Substitutions in a minibinder against peripheral-type benzodiazepine receptor-associated protein 1

The target was a fibronectin type-III domain of human peripheral-type benzodiazepine receptor-associated protein 1.

Target sequence: VPYPRRLVVLKQLAHSVVLAWEPPPEQVELHGFHICVNGELRQALGPGAPPKAVLENLDLWAGPLHISVQALTSRGSSDPLRCCLAVGARAG

Starting binder sequence: HHMSDAELSRELRRVFREVIAMAERNLKELRRRLKKASGKRAKRIAFVIRMIERHIAFMKMEVESAEDKEEMIDIFQIMRAQIESNMRELQ

The predicted pose of the binder on its target:
Amino acid sequence: VPYPRRLVVLKQLAHSVVLAWEPPPEQVELHGFHICVNGELRQALGPGAPPKAVLENLDLWAGPLHISVQALTSRGSSDPLRCCLAVGARAG
Amino acid sequence: HHMSDAELSRELRRVFREVIAMAERNLKELRRRLKKASGKRAKRIAFVIRMIERHIAFMKMEVESAEDKEEMIDIFQIMRAQIESNMRELQ
Repeated sequence: VPYPRRLVVLKQLAHSVVLAWEPPPEQVELHGFHICVNGELRQALGPGAPPKAVLENLDLWAGPLHISVQALTSRGSSDPLRCCLAVGARAG
Repeated sequence: HHMSDAELSRELRRVFREVIAMAERNLKELRRRLKKASGKRAKRIAFVIRMIERHIAFMKMEVESAEDKEEMIDIFQIMRAQIESNMRELQ
């Protein structure tokens, strides 16, 4: 099952974004999420956290940012459990 | 029930106070732990400290100036969850 999915930006502020995504269904043993920006880990969430995050100190003026959210499950953090979103100042 | 602007302002300030208090308690504890830590553990603790500091600064700036108070309440709750989750990950 390709989760997380439907990664969206709920709000973009000057140097921050608020993200939301659809978590794996309950039958998948979820251990948490890793949120990366351009390949670097920026936030880690445990299994009880809502499927949302605020990322701050983003350089939205330098160009598109590649944001990924990866579900951590009992089967690991393989590529089928990731989704990506490009965010940047040129989006307007 | 639809909340008035005054009710939303009170709720936003209530959530602000609760989240800030929790964030500052955790920040004080993490600073104490950082003094005793080294290597990868120290870097992980420092990462969480910086995240909490940025969340506190954001909330202090927005609590009195948010245009959409209902949305900002949701954002503060997301920040609370991020802080709590990171504290659990550190032990």

Every structure and binding effect described here was predicted by computer, not measured.

The first mutant combined R44→Y and F47→Y in the binder's second helix with I78→V in its third, and was predicted to weaken binding. Binder I78 had rested against target K52, A53 and V54, but the shorter valine reached only K52. Binder Y47 traded packing on target R42 for hydrogen bonds to the backbone of R42 and A44, while binder Y44 lost the arginine's faint contact with target A44. Binder R54 also slipped off target N57. The outcome could not be pinned on any one substitution, and the starting design remained the parent sequence, the one on which the next mutant was built.

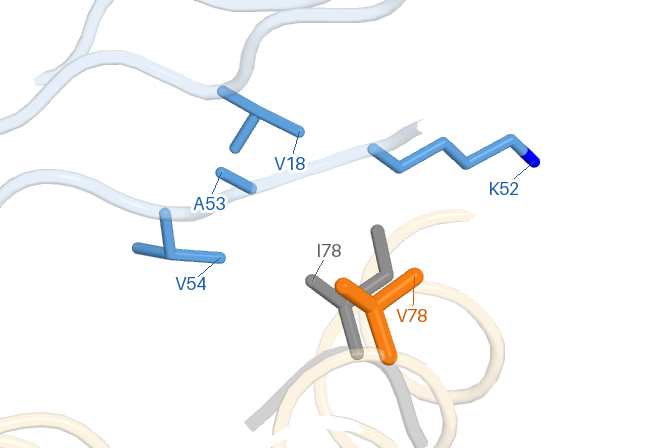
I78→V beside target V18, K52, A53 and V54, with the old side chain in gray, the new one in orange and target residues in blue. These views use one predicted model apiece and draw its polar contacts as dashes; the text follows the consensus of the predictions, so the two can differ.

S85→F, in the third helix, was predicted to destabilize the complex. The serine had hydrogen-bonded to the backbone of G46, in a target loop. Phenylalanine lay against target A44, L45 and G46, but its ring had no hydroxyl to offer, and the packing apparently did not make up for the lost bond.

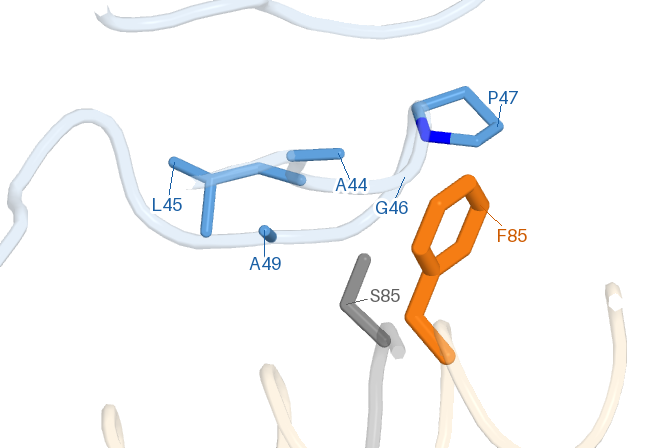
S85→F with target A44, L45, G46, P47 and A49.

With Q82→L, also in the third helix, binding was predicted to weaken greatly. The glutamine had packed against target L45 and A53 and hydrogen-bonded to the backbone of V54, all in strands. Leucine is similar in size but lacks the amide, so the missing bond was a plausible cause. The mutant could not be placed reliably on the target, leaving its contacts unknown.

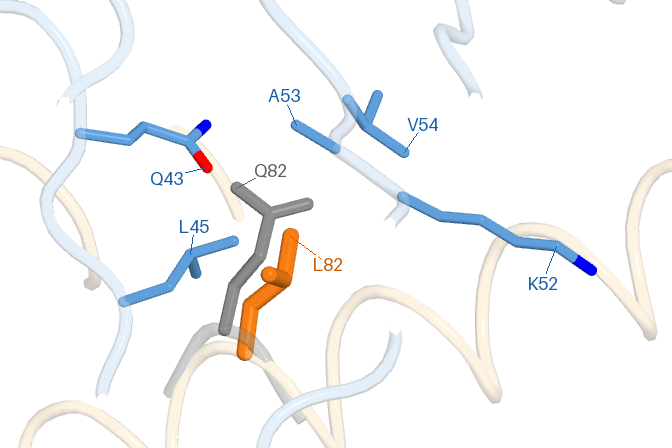
Q82→L among target Q43, L45, K52, A53 and V54.

The next mutant carried R54→V in the second helix and was predicted to weaken binding. The arginine had sat near the like charge of target R42 while touching target E56 and N57. Valine removed that potential repulsion but kept only the E56 contact. The arginine's reach, and perhaps its positive charge beside the acidic E56, seemed to be worth the awkward neighbor.

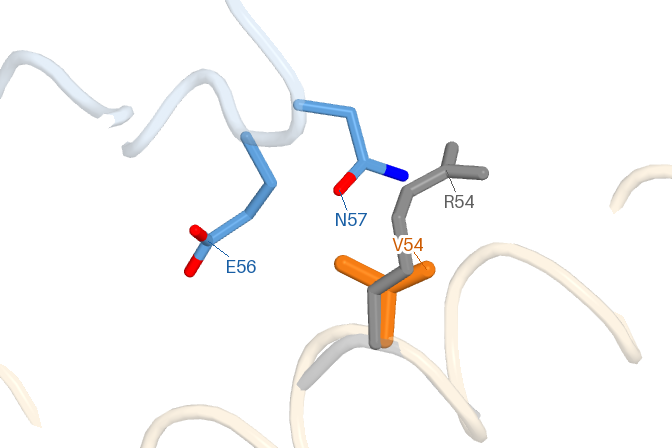
R54→V next to target E56 and N57.

Q82→F was predicted to destabilize the complex severely. No dependable bound arrangement emerged, so there were no new contacts to inspect. Like leucine, phenylalanine could not reproduce the side-chain hydrogen bond to the backbone of target V54, which suggested that hydrophobic bulk was no replacement for the amide.

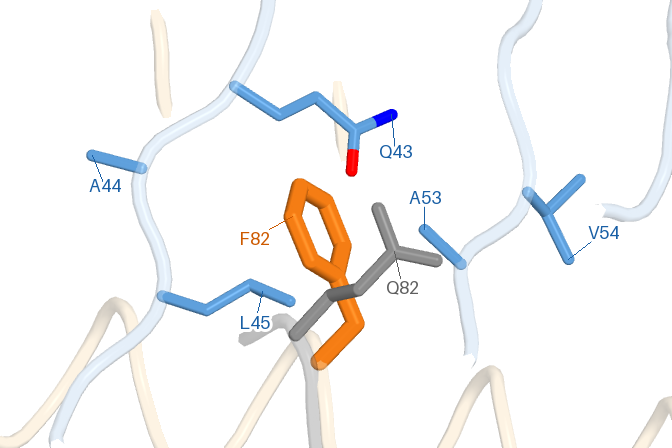
Q82→F with target Q43, A44, L45, A53 and V54.

Made on its own, F47→Y was predicted to weaken binding. The tyrosine still lay against target R42, as the phenylalanine had, and added a hydrogen bond to that residue's backbone. These contacts did not explain the result, although the cost of stripping water from a hydroxyl can exceed what its new bond repays.

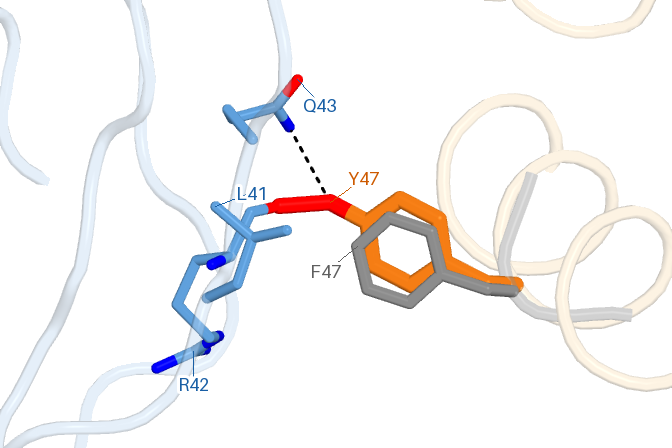
F47→Y beside target L41, R42 and Q43.

For S85→T, the prediction was a sharp weakening of binding. Threonine packed against target L45 and G46, but the hydrogen bond to the G46 backbone was gone even though the side chain still carried a hydroxyl. Its extra methyl group may have kept that hydroxyl from pointing the way the serine's had.

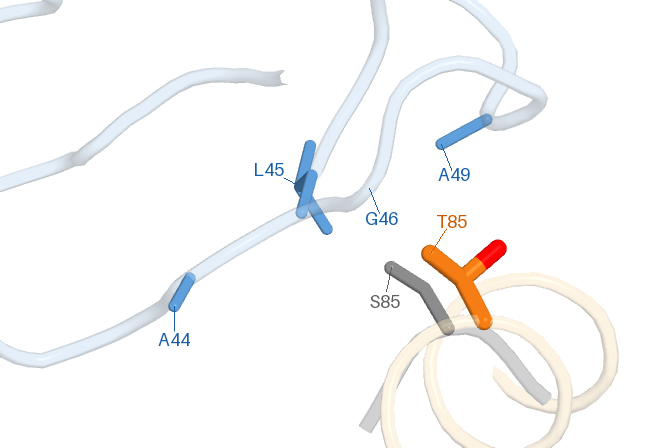
S85→T near target A44, L45, G46 and A49.

I78→W, Q82→L and N86→Y, made together along the third helix, were predicted to destabilize the complex greatly. The original residues had supplied, respectively, packing along target K52 to V54, the bond to the V54 backbone and a bond to the backbone of target A44. Where the mutant sat was uncertain. Since Q82→L alone had already caused a large predicted loss, little could be learned about the aromatic substitutions.

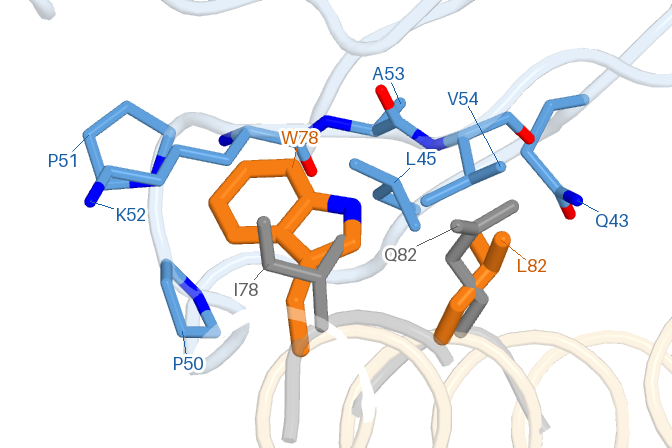
I78→W and Q82→L, with the mutant laid onto the earlier design's pose, beside target Q43, L45 and P50 to V54.

S85→M was predicted to weaken binding by a wide margin. Methionine had no hydroxyl for the backbone of target G46, and the mutant yielded no trustworthy bound structure. Size alone did not account for the results at this position, since bulky phenylalanine had cost less than small threonine. The likeliest common thread was the loss of serine's well-placed hydroxyl.

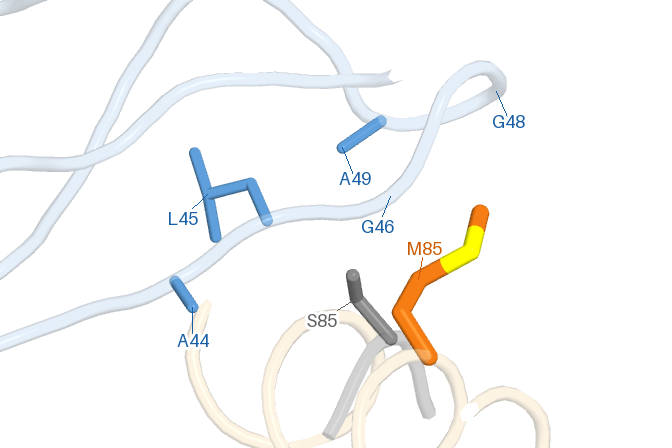
S85→M with target A44, L45, G46, G48 and A49.

The third-helix substitution A81→L was predicted to destabilize the complex. Alanine and leucine both leaned on P50 in a target loop, so the larger side chain found no new partner. The contacts gave no clear cause, though alanine may have let the helix sit more comfortably against the loop. The parent sequence was still the starting design.

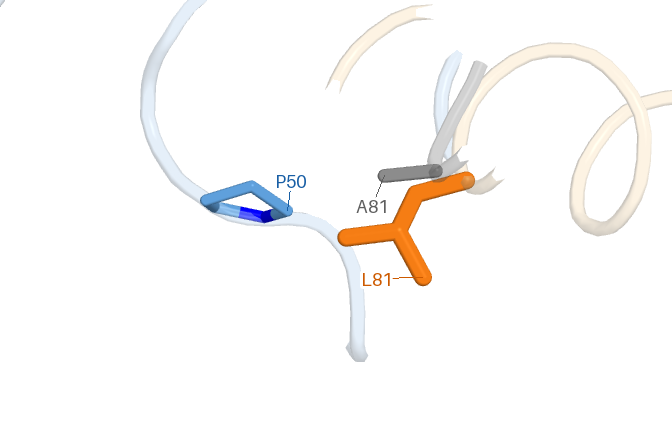
A81→L against target P50.

D5→E, in the first helix, was predicted to strengthen binding. Neither the aspartate nor the longer glutamate made lasting contact with the target. Elsewhere, binder I75 gained packing against target V54, and binder H55 lost its packing against target E56. Glutamate generally suits a helix better than aspartate, so an indirect effect was possible, but the contacts did not establish one. This mutant became the parent sequence.

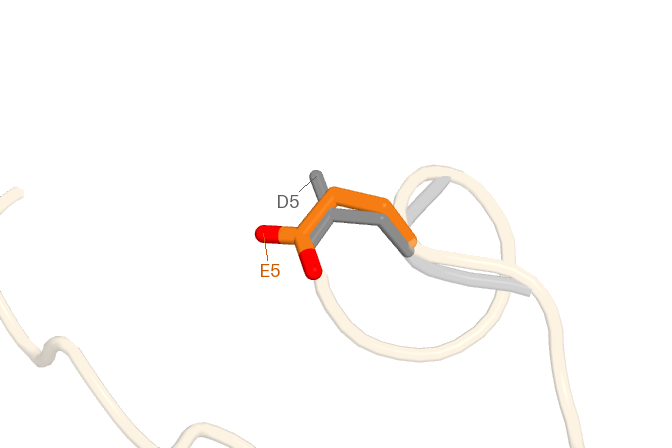
D5→E, with the old binder laid onto the new pose and no target residue close enough to draw.

F58→Y, in the second helix, left predicted binding essentially unchanged. In the parent sequence, the phenylalanine touched target L13 and E56. Tyrosine kept E56 but exchanged L13 for packing and a hydrogen bond with target S16. Trading a hydrophobic contact for a polar one appeared to come out even, and the substitution was not kept.

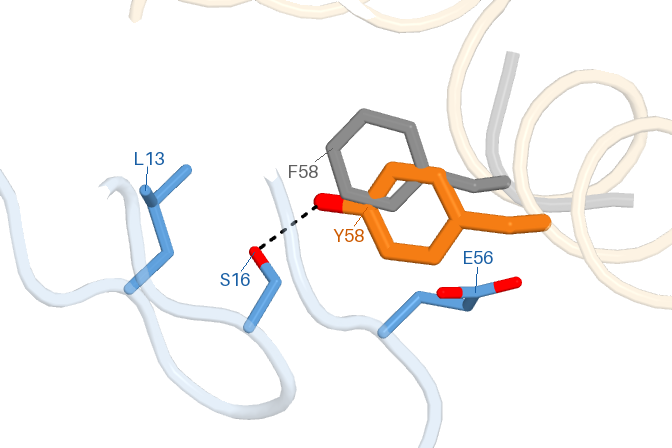
F58→Y with target L13, S16 and E56.

A mutant combining E62→H in the second helix with N86→A and E89→G in the third was predicted to stabilize the complex. Binder position 62 had no persistent target contact before or after. Binder N86 had hydrogen-bonded to target Q43 and the A44 backbone, whereas alanine only grazed A44 and G46. Binder E89 had packed against target G46, and glycine merely brushed G46 and P47.

Other contacts shifted too. Binder M51 gained packing on target Q43, as did binder H55 and M79 on target E56, while H55 lost a backbone hydrogen bond with E56 and binder Q82 stopped packing on Q43. Smaller side chains may have let the helices settle differently, but no single substitution could be credited. All three entered the parent sequence.

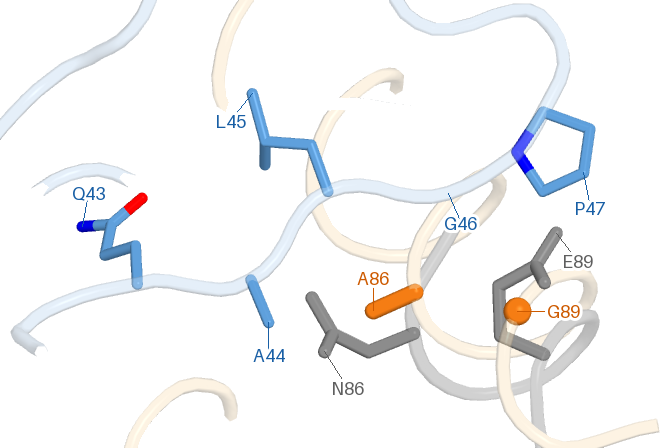
N86→A and E89→G alongside target Q43, A44, L45, G46 and P47.

With F47→L, binding was predicted to strengthen. Leucine covered the same target residues that phenylalanine had in the parent sequence, L41, R42 and Q43, and binder H55 picked up packing against target V54. Set beside the tyrosine result, this hinted that a compact, nonpolar side chain fitted this strand better than an aromatic ring. The substitution was carried forward.

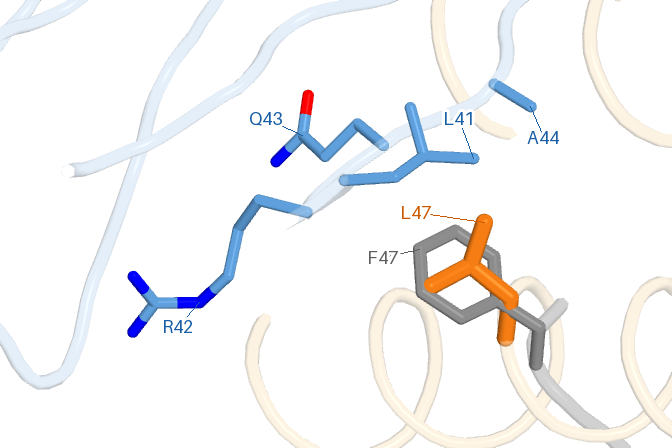
F47→L beside target L41, R42, Q43 and A44.

R88→K, near the end of the third helix, made no appreciable difference to the predicted stability of the complex. Lysine stayed against target P47 but lacked the arginine's hydrogen bond to its backbone, and binder H55 lost contact with target V54. That hydrogen bond seemed to contribute little. The parent sequence kept its arginine.

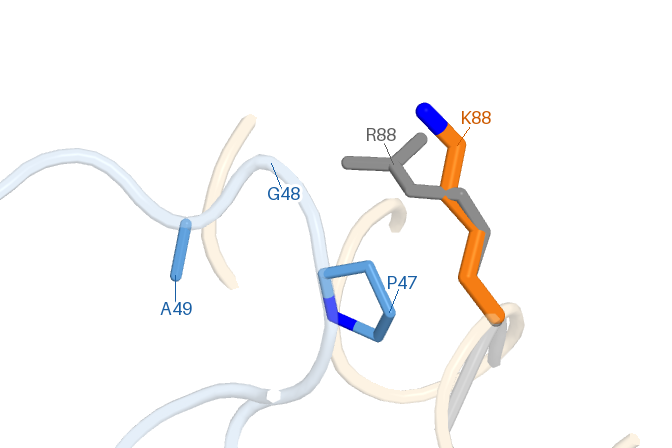
R88→K near target P47, G48 and A49.

After E71→I in the third helix, predicted binding stayed about the same. The glutamate's salt bridge with target K11 disappeared, although isoleucine still packed against that lysine. Binder R54 gained packing on target R42, while binder L47 and H55 lost theirs on target Q43 and V54, respectively. Salt bridges that compete with water often add little, which may have been the case here. The substitution was not adopted.

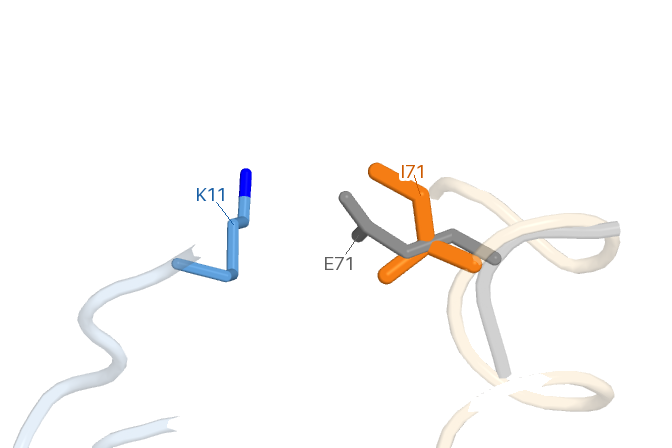
E71→I next to target K11.

M79→W, in the third helix, was predicted to destabilize the complex substantially. Methionine had touched target V54 and E56, while tryptophan touched only V54. Binder R54 gained packing on target R42, but binder H55 came away from V54 and binder S85 lost its hydrogen bond to the backbone of target G46. The large, rigid ring probably disturbed the fit well beyond its own position, and methionine was retained.

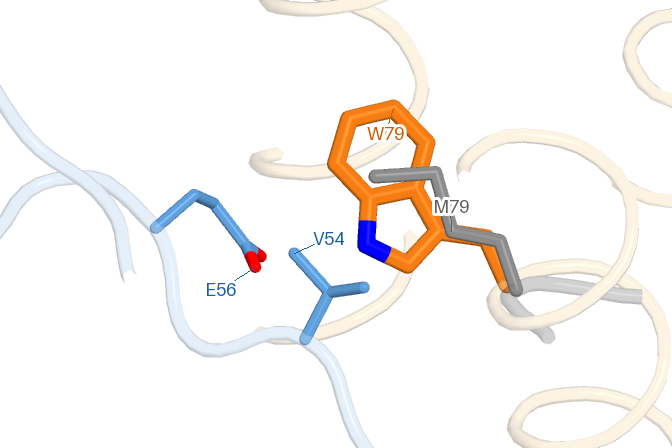
M79→W against target V54 and E56.

The best design overall carried D5→E, F47→L, E62→H, N86→A and E89→G, which together were predicted to strengthen binding greatly over the start.

Final binder sequence: HHMSEAELSRELRRVFREVIAMAERNLKELRRRLKKASGKRAKRIALVIRMIERHIAFMKMHVESAEDKEEMIDIFQIMRAQIESAMRGLQ

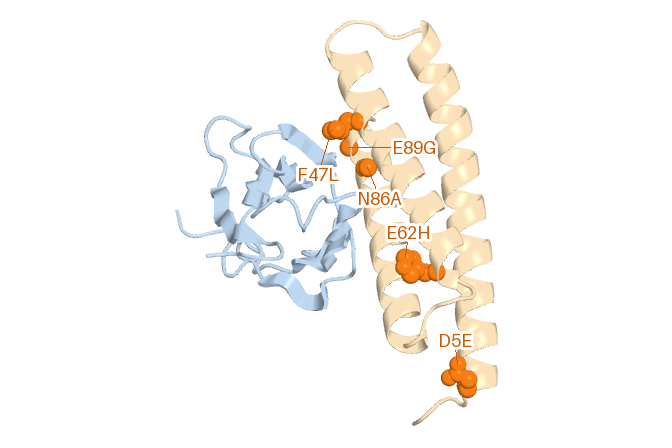
The whole final complex, with the target in pale blue, the binder in pale orange and the side chains that differ from the start as orange spheres.

The predictions favored a binder whose second and third helices lay across the target's strands and the loop from G46 to P50. The clearest preferences were for glutamine at binder position 82, bonding to target Q43 and the V54 backbone, and serine at 85, bonding to the G46 backbone. Flexible methionine at 79 suited target V54 and E56, and small alanine at 81 suited target P50. Binder I75 and I78 added hydrophobic packing around target V18 and K52 to V54, though neither was tested alone.

On the binder's second helix, the predictions favored leucine at 47 against target L41 to Q43, and a long, positive arginine at 54, which in the final complex formed a salt bridge with target E56. Binder M51 and H55 also lined the interface but were never varied. Binder positions 58, 71 and 88 each tolerated the one alternative tried, while small residues at 86 and 89 were favored only as part of a combined change.

The things to avoid, by these predictions, were hydrophobic replacements for binder Q82, even a conservative exchange of S85, extra bulk at 79 or 81, a short side chain at 54, and tyrosine at 47 despite its added hydrogen bond.